Residue replacements in a minibinder against a fumarylacetoacetase-like protein

The target was a bacterial fumarylacetoacetase-like C-terminal domain-containing protein.

Target sequence: MAELKFTNGSTLQLGVMYGIGQNYAKHAREMGSLLPRGEKIMFIKPTACYVPDGGSIVLPDYSEEVHHEVELVVVMGKEAKDVSKEDAWDYIAGFGIGIDATLRDLQRKAKEKGLPWAIAKGFHTSGPISNIVPIEEITRNKNDFEFELKINGESRQKGNSMDMLYSVEELIEFLSHIFTLQPGDVIFTGTPEGVGKLNQGDKLVAELFGFTKLNIDVV

Starting 69-residue minibinder: SEEKILAYTLKAASLFKAGKKDEAQALLEEAKKKFAGYSEDYIMAIAYRNYDLIKSQDFLEFFYEKLFQ

All structures were computed, and every binding effect drawn from them is a prediction rather than a measurement.

1. The first design carried Glu40Asp + Asp41Arg + Ala45Tyr in binder helix 3. Glu40 had touched target Lys26, Asp41 had hydrogen-bonded to the target backbone at Ala25 and Lys26, and Ala45 had rested against target Asp163. Relative to the starting design, the replacements were predicted to disfavor complex formation. The binder shifted: Arg41 formed a salt bridge with target Asp163, Tyr45 met target Asn143 and Met162, and Asp40 had no steady partner. The new contacts probably did not repay the lost backbone bonds.

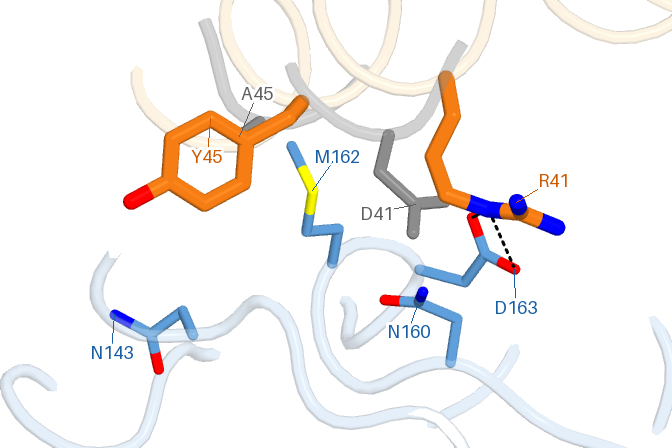
Asp41Arg + Ala45Tyr (old side chains gray, new orange) with target Asn143, Asn160, Met162 and Asp163 (blue), the old binder overlaid on the new pose. Here and below, any dashes link polar atoms that lie close in one sampled model; only those that persist from model to model count as bonds in the text.

2. Ala45Phe + Tyr48Asn + Arg49Val was also made from the starting design. Ala45 had adjoined target Asp163, Tyr48 had lain against target Arg37, Leu165 and Tyr166, and Arg49 had hydrogen-bonded to the backbone of target Met164. The replacements greatly reduced predicted affinity. No reliable binding arrangement emerged; crowding at position 45 and the loss of two large side chains were both plausible causes.

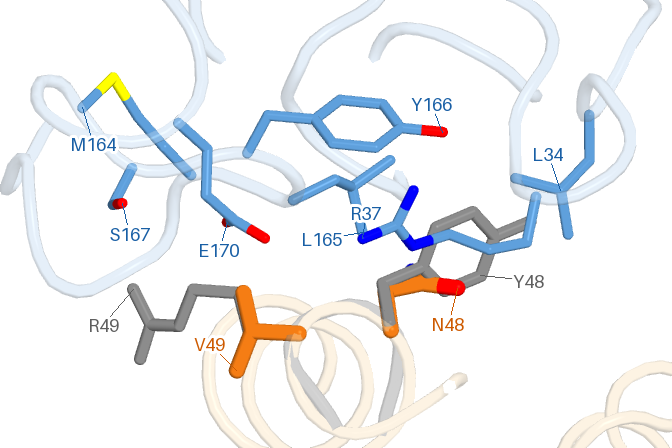
Tyr48Asn + Arg49Val overlaid on the earlier pose, near target Arg37, Met164, Leu165 and Tyr166.

3. Glu2Arg + Glu65Asp changed residues in binder helices 1 and 4, neither in steady contact with the target. Modeled binding moved upward, and this became the best design so far. Neither new residue engaged the target, although binder Leu60 now leaned on target Arg37. The contacts did not clearly explain the gain.

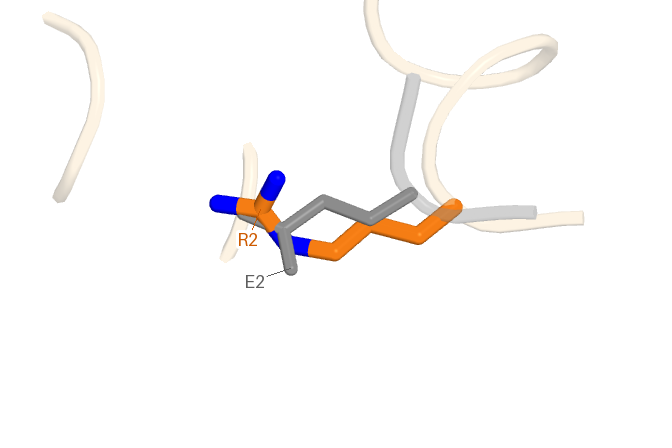
Glu2Arg, with no target residue near enough to be drawn.

4. In Ser39Arg + Glu40Gly + Met44Val, the binder loop residue Ser39 had grazed target Asp163, Glu40 had touched target Lys26 and paired with target Arg29, and Met44 had contacted target Ala25. The predicted binding outlook was negative against design 3. Arg39 formed a salt bridge with Asp163 and Val44 still reached Ala25, but Gly40 lost both partners. Glycine may also have loosened the start of helix 3.

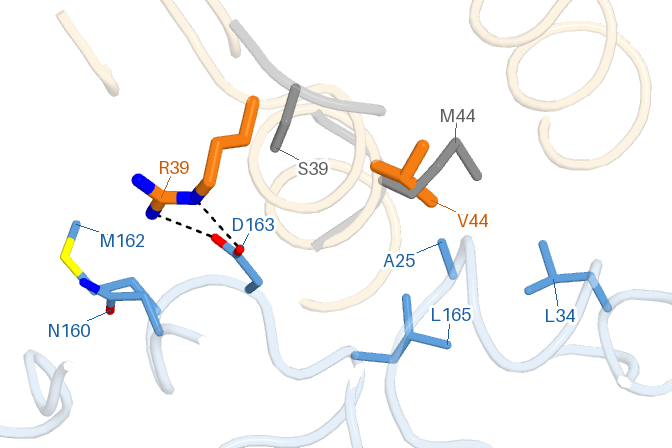
Ser39Arg + Met44Val with target Ala25, Leu34, Asn160 and Asp163.

5. Gln57Ala + Tyr64Phe altered binder helix 4. Gln57 had touched target Pro36 and Arg37, hydrogen-bonding to the latter's backbone, and Tyr64 had hydrogen-bonded to target Arg29. The computed consequence was that binding worsened from design 3. Ala57 no longer reached the target, while Phe64 lay against target Ala25, Arg29 and Leu34 without a hydrogen bond. Removing either polar group could have accounted for the decline.

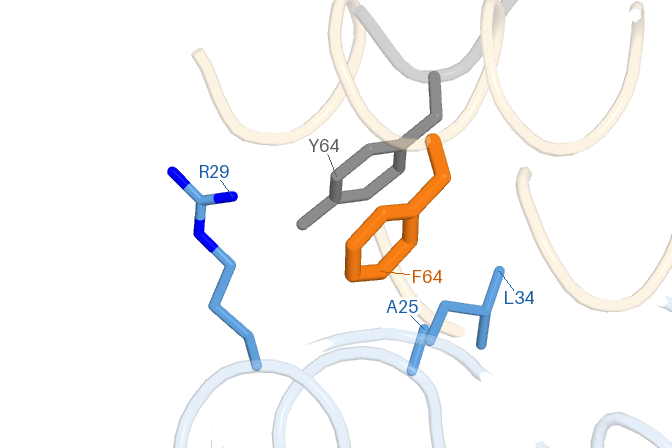
Tyr64Phe with target Ala25, Arg29 and Leu34.

6. The next design carried Asp41Glu + Ala45Met + Leu60Glu. Asp41 had bonded to the target backbone at Ala25 and Lys26, while Ala45 and Leu60 had touched target Asp163 and Arg37, respectively. Relative to the best design so far, the set was predicted to strongly disfavor complex formation. The binder could not be placed with confidence. Longer side chains at 41 and 45 may not have fitted where helix 3 closely approached the target.

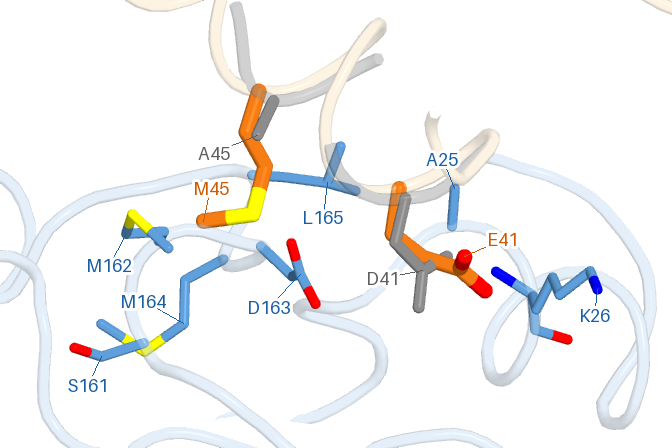
Asp41Glu + Ala45Met overlaid on the earlier pose, near target Ala25, Lys26, Asp163 and Met164.

7. Tyr48Asp + Tyr51Asp exchanged two helix 3 rings that had both contacted target Arg37; Tyr48 had also hydrogen-bonded to the backbone of target Leu35. The replacements sharply reduced predicted affinity relative to design 3, leaving no dependable model of the complex. Although aspartate can pair with arginine, this part of the target probably needed broad aromatic surfaces more than opposite charge.

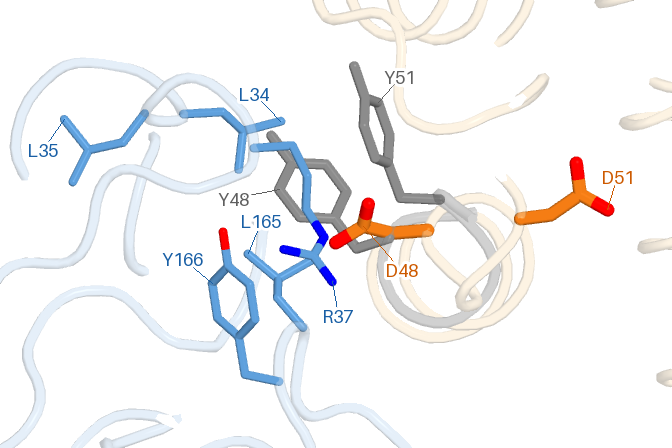
Tyr48Asp + Tyr51Asp overlaid on the earlier pose, near target Leu35, Arg37, Leu165 and Tyr166.

8. Glu61Asn + Phe63Leu changed two helix 4 residues that lacked steady target contacts. Modeled binding moved neither clearly up nor down, and design 3 was retained. Asn61 only brushed target Leu35, and Leu63 stayed out of contact. Elsewhere, binder Ser39 gained a hydrogen bond to target Asp163 while binder Glu40 lost its salt bridge to target Arg29, so small changes may have canceled.

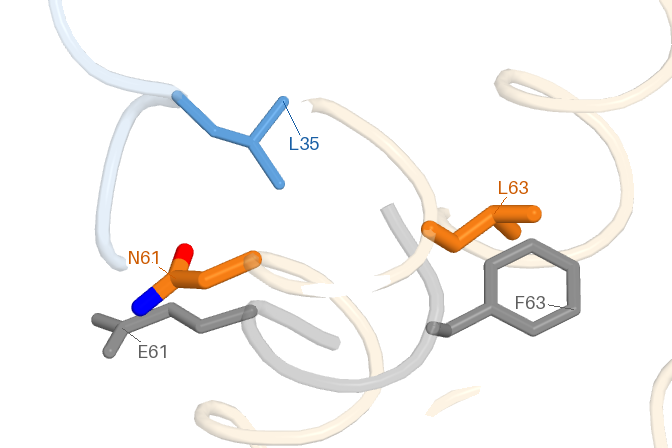
Glu61Asn + Phe63Leu with target Leu35.

9. Asp41Trp + Tyr48Trp replaced two binder residues that had hydrogen-bonded to the target backbone, the first at Ala25 and Lys26 and the second at Leu35 and Arg37. The predicted consequence was much weaker binding than for design 3. Without a trustworthy pose, the two effects could not be separated, but tryptophan at 41 could not have accepted hydrogen bonds as the carboxylate presumably had.

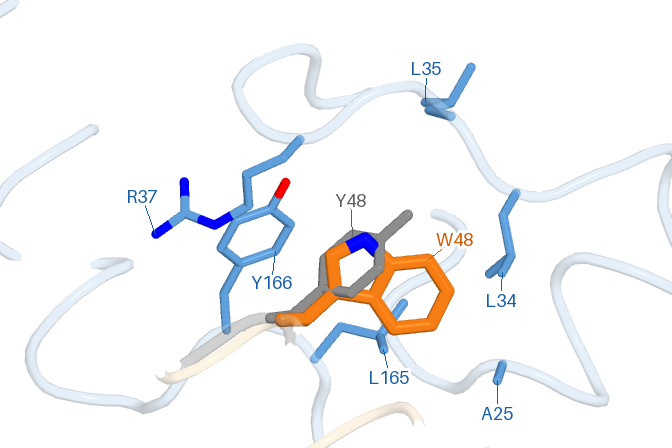
Tyr48Trp overlaid on the earlier pose, near target Leu34, Leu35, Arg37, Leu165 and Tyr166.

10. In Ser39Pro + Arg49Tyr, Ser39 had lightly touched target Asp163, and Arg49 had hydrogen-bonded to the target backbone at Ser161 and Met164. Relative to the best design so far, the pair was predicted to disfavor complex formation severely. No convincing pose resulted. Tyrosine was unlikely to reproduce arginine's bonds to backbone carbonyls, and proline may have distorted the loop leading into helix 3.

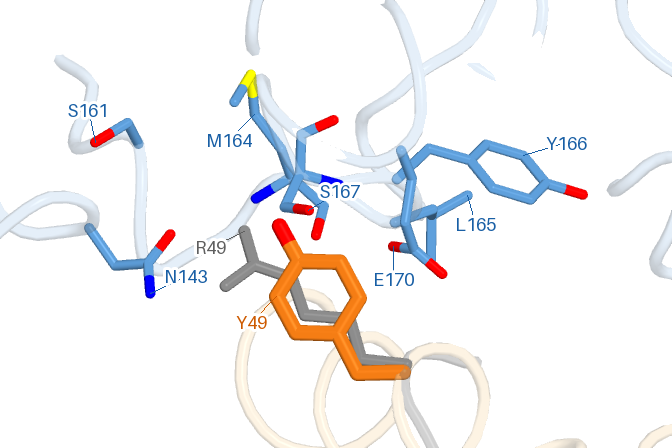
Arg49Tyr overlaid on the earlier pose, near target Ser161, Met164, Ser167 and Glu170.

11. Asp41His + Gln57Ser altered the binder residues that had bonded to the target backbone at Ala25 and Lys26 (Asp41) and at Arg37 (Gln57). The replacements greatly reduced expected affinity compared with design 3, and the binder's placement became uncertain. Histidine removed a negative charge from beside target Asp163, but any relief was probably outweighed by disrupted backbone bonds at one or both sites.

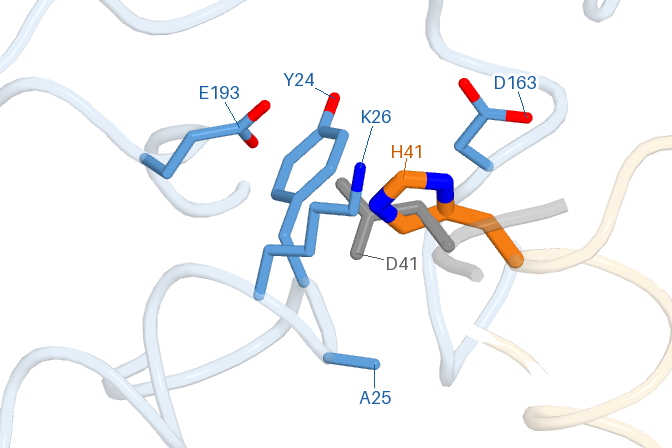
Asp41His with target Tyr24, Ala25, Lys26 and Asp163.

12. Leu53Lys + Glu61Lys + Phe68Ile changed residues in helix 3, helix 4 and the binder's C-terminal tail, none with a steady target contact. Modeled binding moved upward from design 3, making this the best design so far. Neither lysine engaged the target, but Ile68 settled against target Ala25, Lys26 and Arg29, its backbone hydrogen-bonding to Arg29. Binder Ser39 bonded to target Asp163, and binder Glu40 moved its salt bridge from Arg29 to Lys26. Docking of the tail plausibly helped, although the added positive charge could also have mattered.

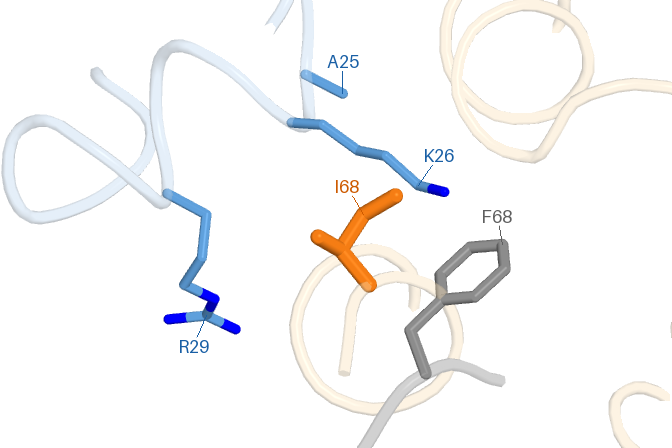
Phe68Ile with target Ala25, Lys26 and Arg29.

13. Tyr48Trp + Gln69Ser was made from design 12. Tyr48 had lain among target Leu34, Arg37, Leu165 and Tyr166, whereas the terminal Gln69 had no steady partner. The predicted binding outlook was positive, and this became the best design so far. Trp48 gave up tyrosine's bonds to the target backbone but kept those neighbors, reached target Pro36 and hydrogen-bonded to Tyr166. Ser69 merely grazed target Lys26 and Arg29. The larger ring may have filled the space between two target loops more fully, though its effect was not isolated. Its acceptance here pointed to Asp41Trp as the likelier problem in design 9.

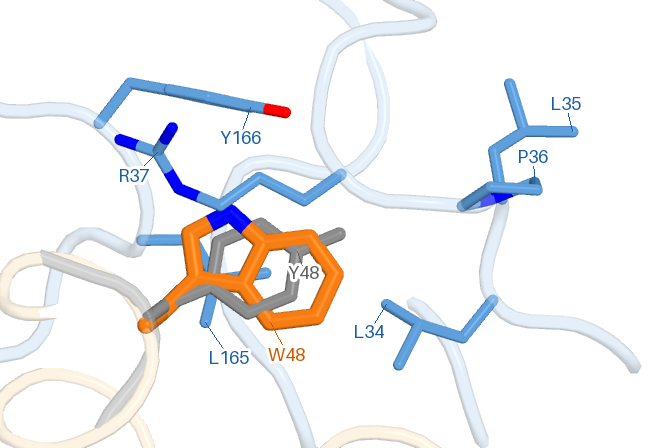
Tyr48Trp with target Leu34, Pro36, Arg37, Leu165 and Tyr166.

14. Trp48Tyr + Ile68Phe restored two starting residues. Trp48 had spanned the target loops bearing Pro36 and Tyr166, and Ile68 had covered target Ala25, Lys26 and Arg29. The computed consequence was that binding worsened from design 13. Phe68 kept the same partners, while Tyr48 regained a bond to the backbone of target Leu35 but lost the Pro36 contact and the Tyr166 hydrogen bond. This suggested a preference for tryptophan, without excluding a poorer fit of phenylalanine.

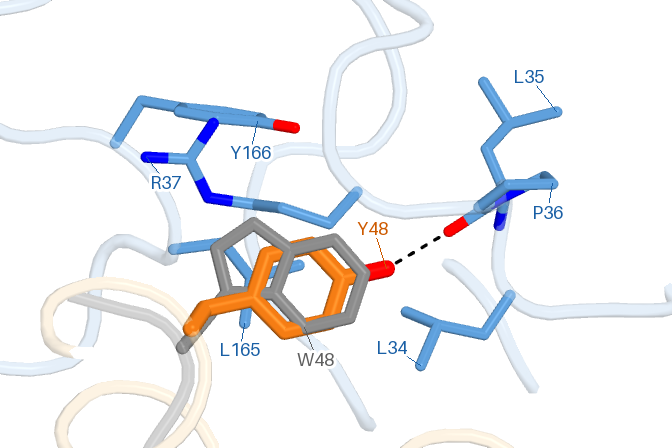
Trp48Tyr with target Leu35, Pro36, Arg37 and Tyr166.

15. Trp48Tyr + Gln57Asp + Ile68Phe combined the same reversions with a replacement of Gln57, which had lain against target Arg37 and bonded to its backbone. Relative to the best design so far, the set was predicted to strongly disfavor complex formation. Tyr48 and Phe68 still engaged the target, but Asp57 scarcely reached Arg37. Only Gln57Asp distinguished this design from design 14, which implicated it in the larger decline. Aspartate was probably too short, and it lacked glutamine's hydrogen-bond donor.

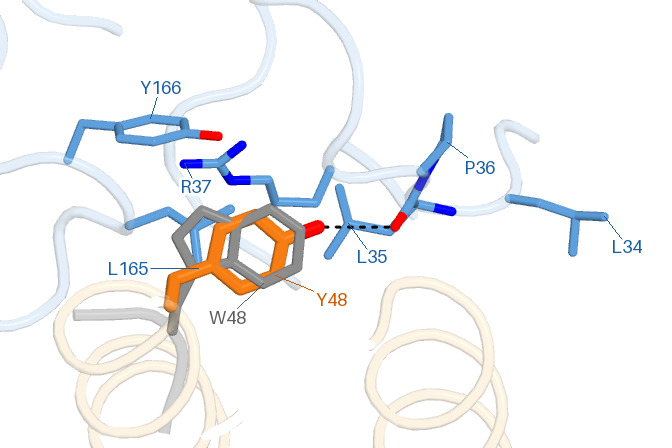
Trp48Tyr with target Leu34, Leu35, Arg37, Leu165 and Tyr166.

16. In Ala45Val + Gln57Val, Ala45 had rested on target Asp163, and Gln57 had held the backbone of target Arg37. The replacements greatly reduced predicted affinity relative to design 13. Val45 extended its contacts to target Met164 and Leu165, while Val57 touched only target Pro36. The lost hydrogen bond, crowding at 45 and valine's low helix propensity could each have contributed.

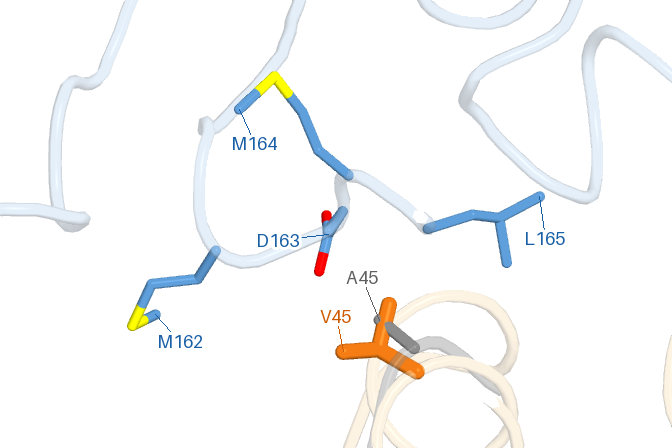
Ala45Val with target Met162, Asp163, Met164 and Leu165.

Design 13 was the best overall, with a confidently modeled interface and far better predicted binding than the starting design. It carried Glu2Arg + Tyr48Trp + Leu53Lys + Glu61Lys + Glu65Asp + Phe68Ile + Gln69Ser.

Final sequence: SREKILAYTLKAASLFKAGKKDEAQALLEEAKKKFAGYSEDYIMAIAWRNYDKIKSQDFLKFFYDKLIS

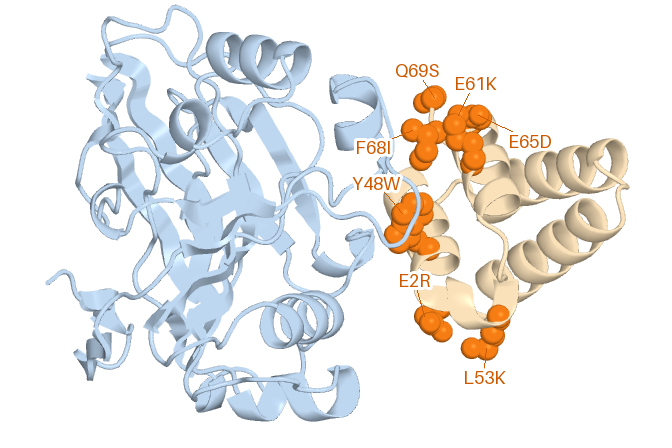
The final complex, with the target pale blue, the binder pale orange and side chains differing from the start as orange spheres.

The predictions favored a binder whose helices 3 and 4 hydrogen-bonded to exposed target backbone: a short carboxylate at 41 for target Ala25 and Lys26, arginine at 49 for target Ser161 and Met164, and glutamine at 57 for target Arg37. They favored a large aromatic residue at 48, with tryptophan in the best design, between the target's Leu34–Arg37 and Leu165–Tyr166 loops, and a small alanine at 45 against target Asp163. Around this center, binder Tyr51 and Leu60 flanked target Arg37, while binder Glu40, Met44, Tyr64 and Ile68 covered the target helix spanning Ala25 to Arg29.

Because replacements were made in groups, these preferences remained inferences. Predicted binding fell in every design that replaced binder Asp41, Arg49 or Gln57, enlarged Ala45, or put a small polar residue at 48. The predictions also argued against trading backbone hydrogen bonds or aromatic packing for a charge complementary to target Asp163 or Arg37.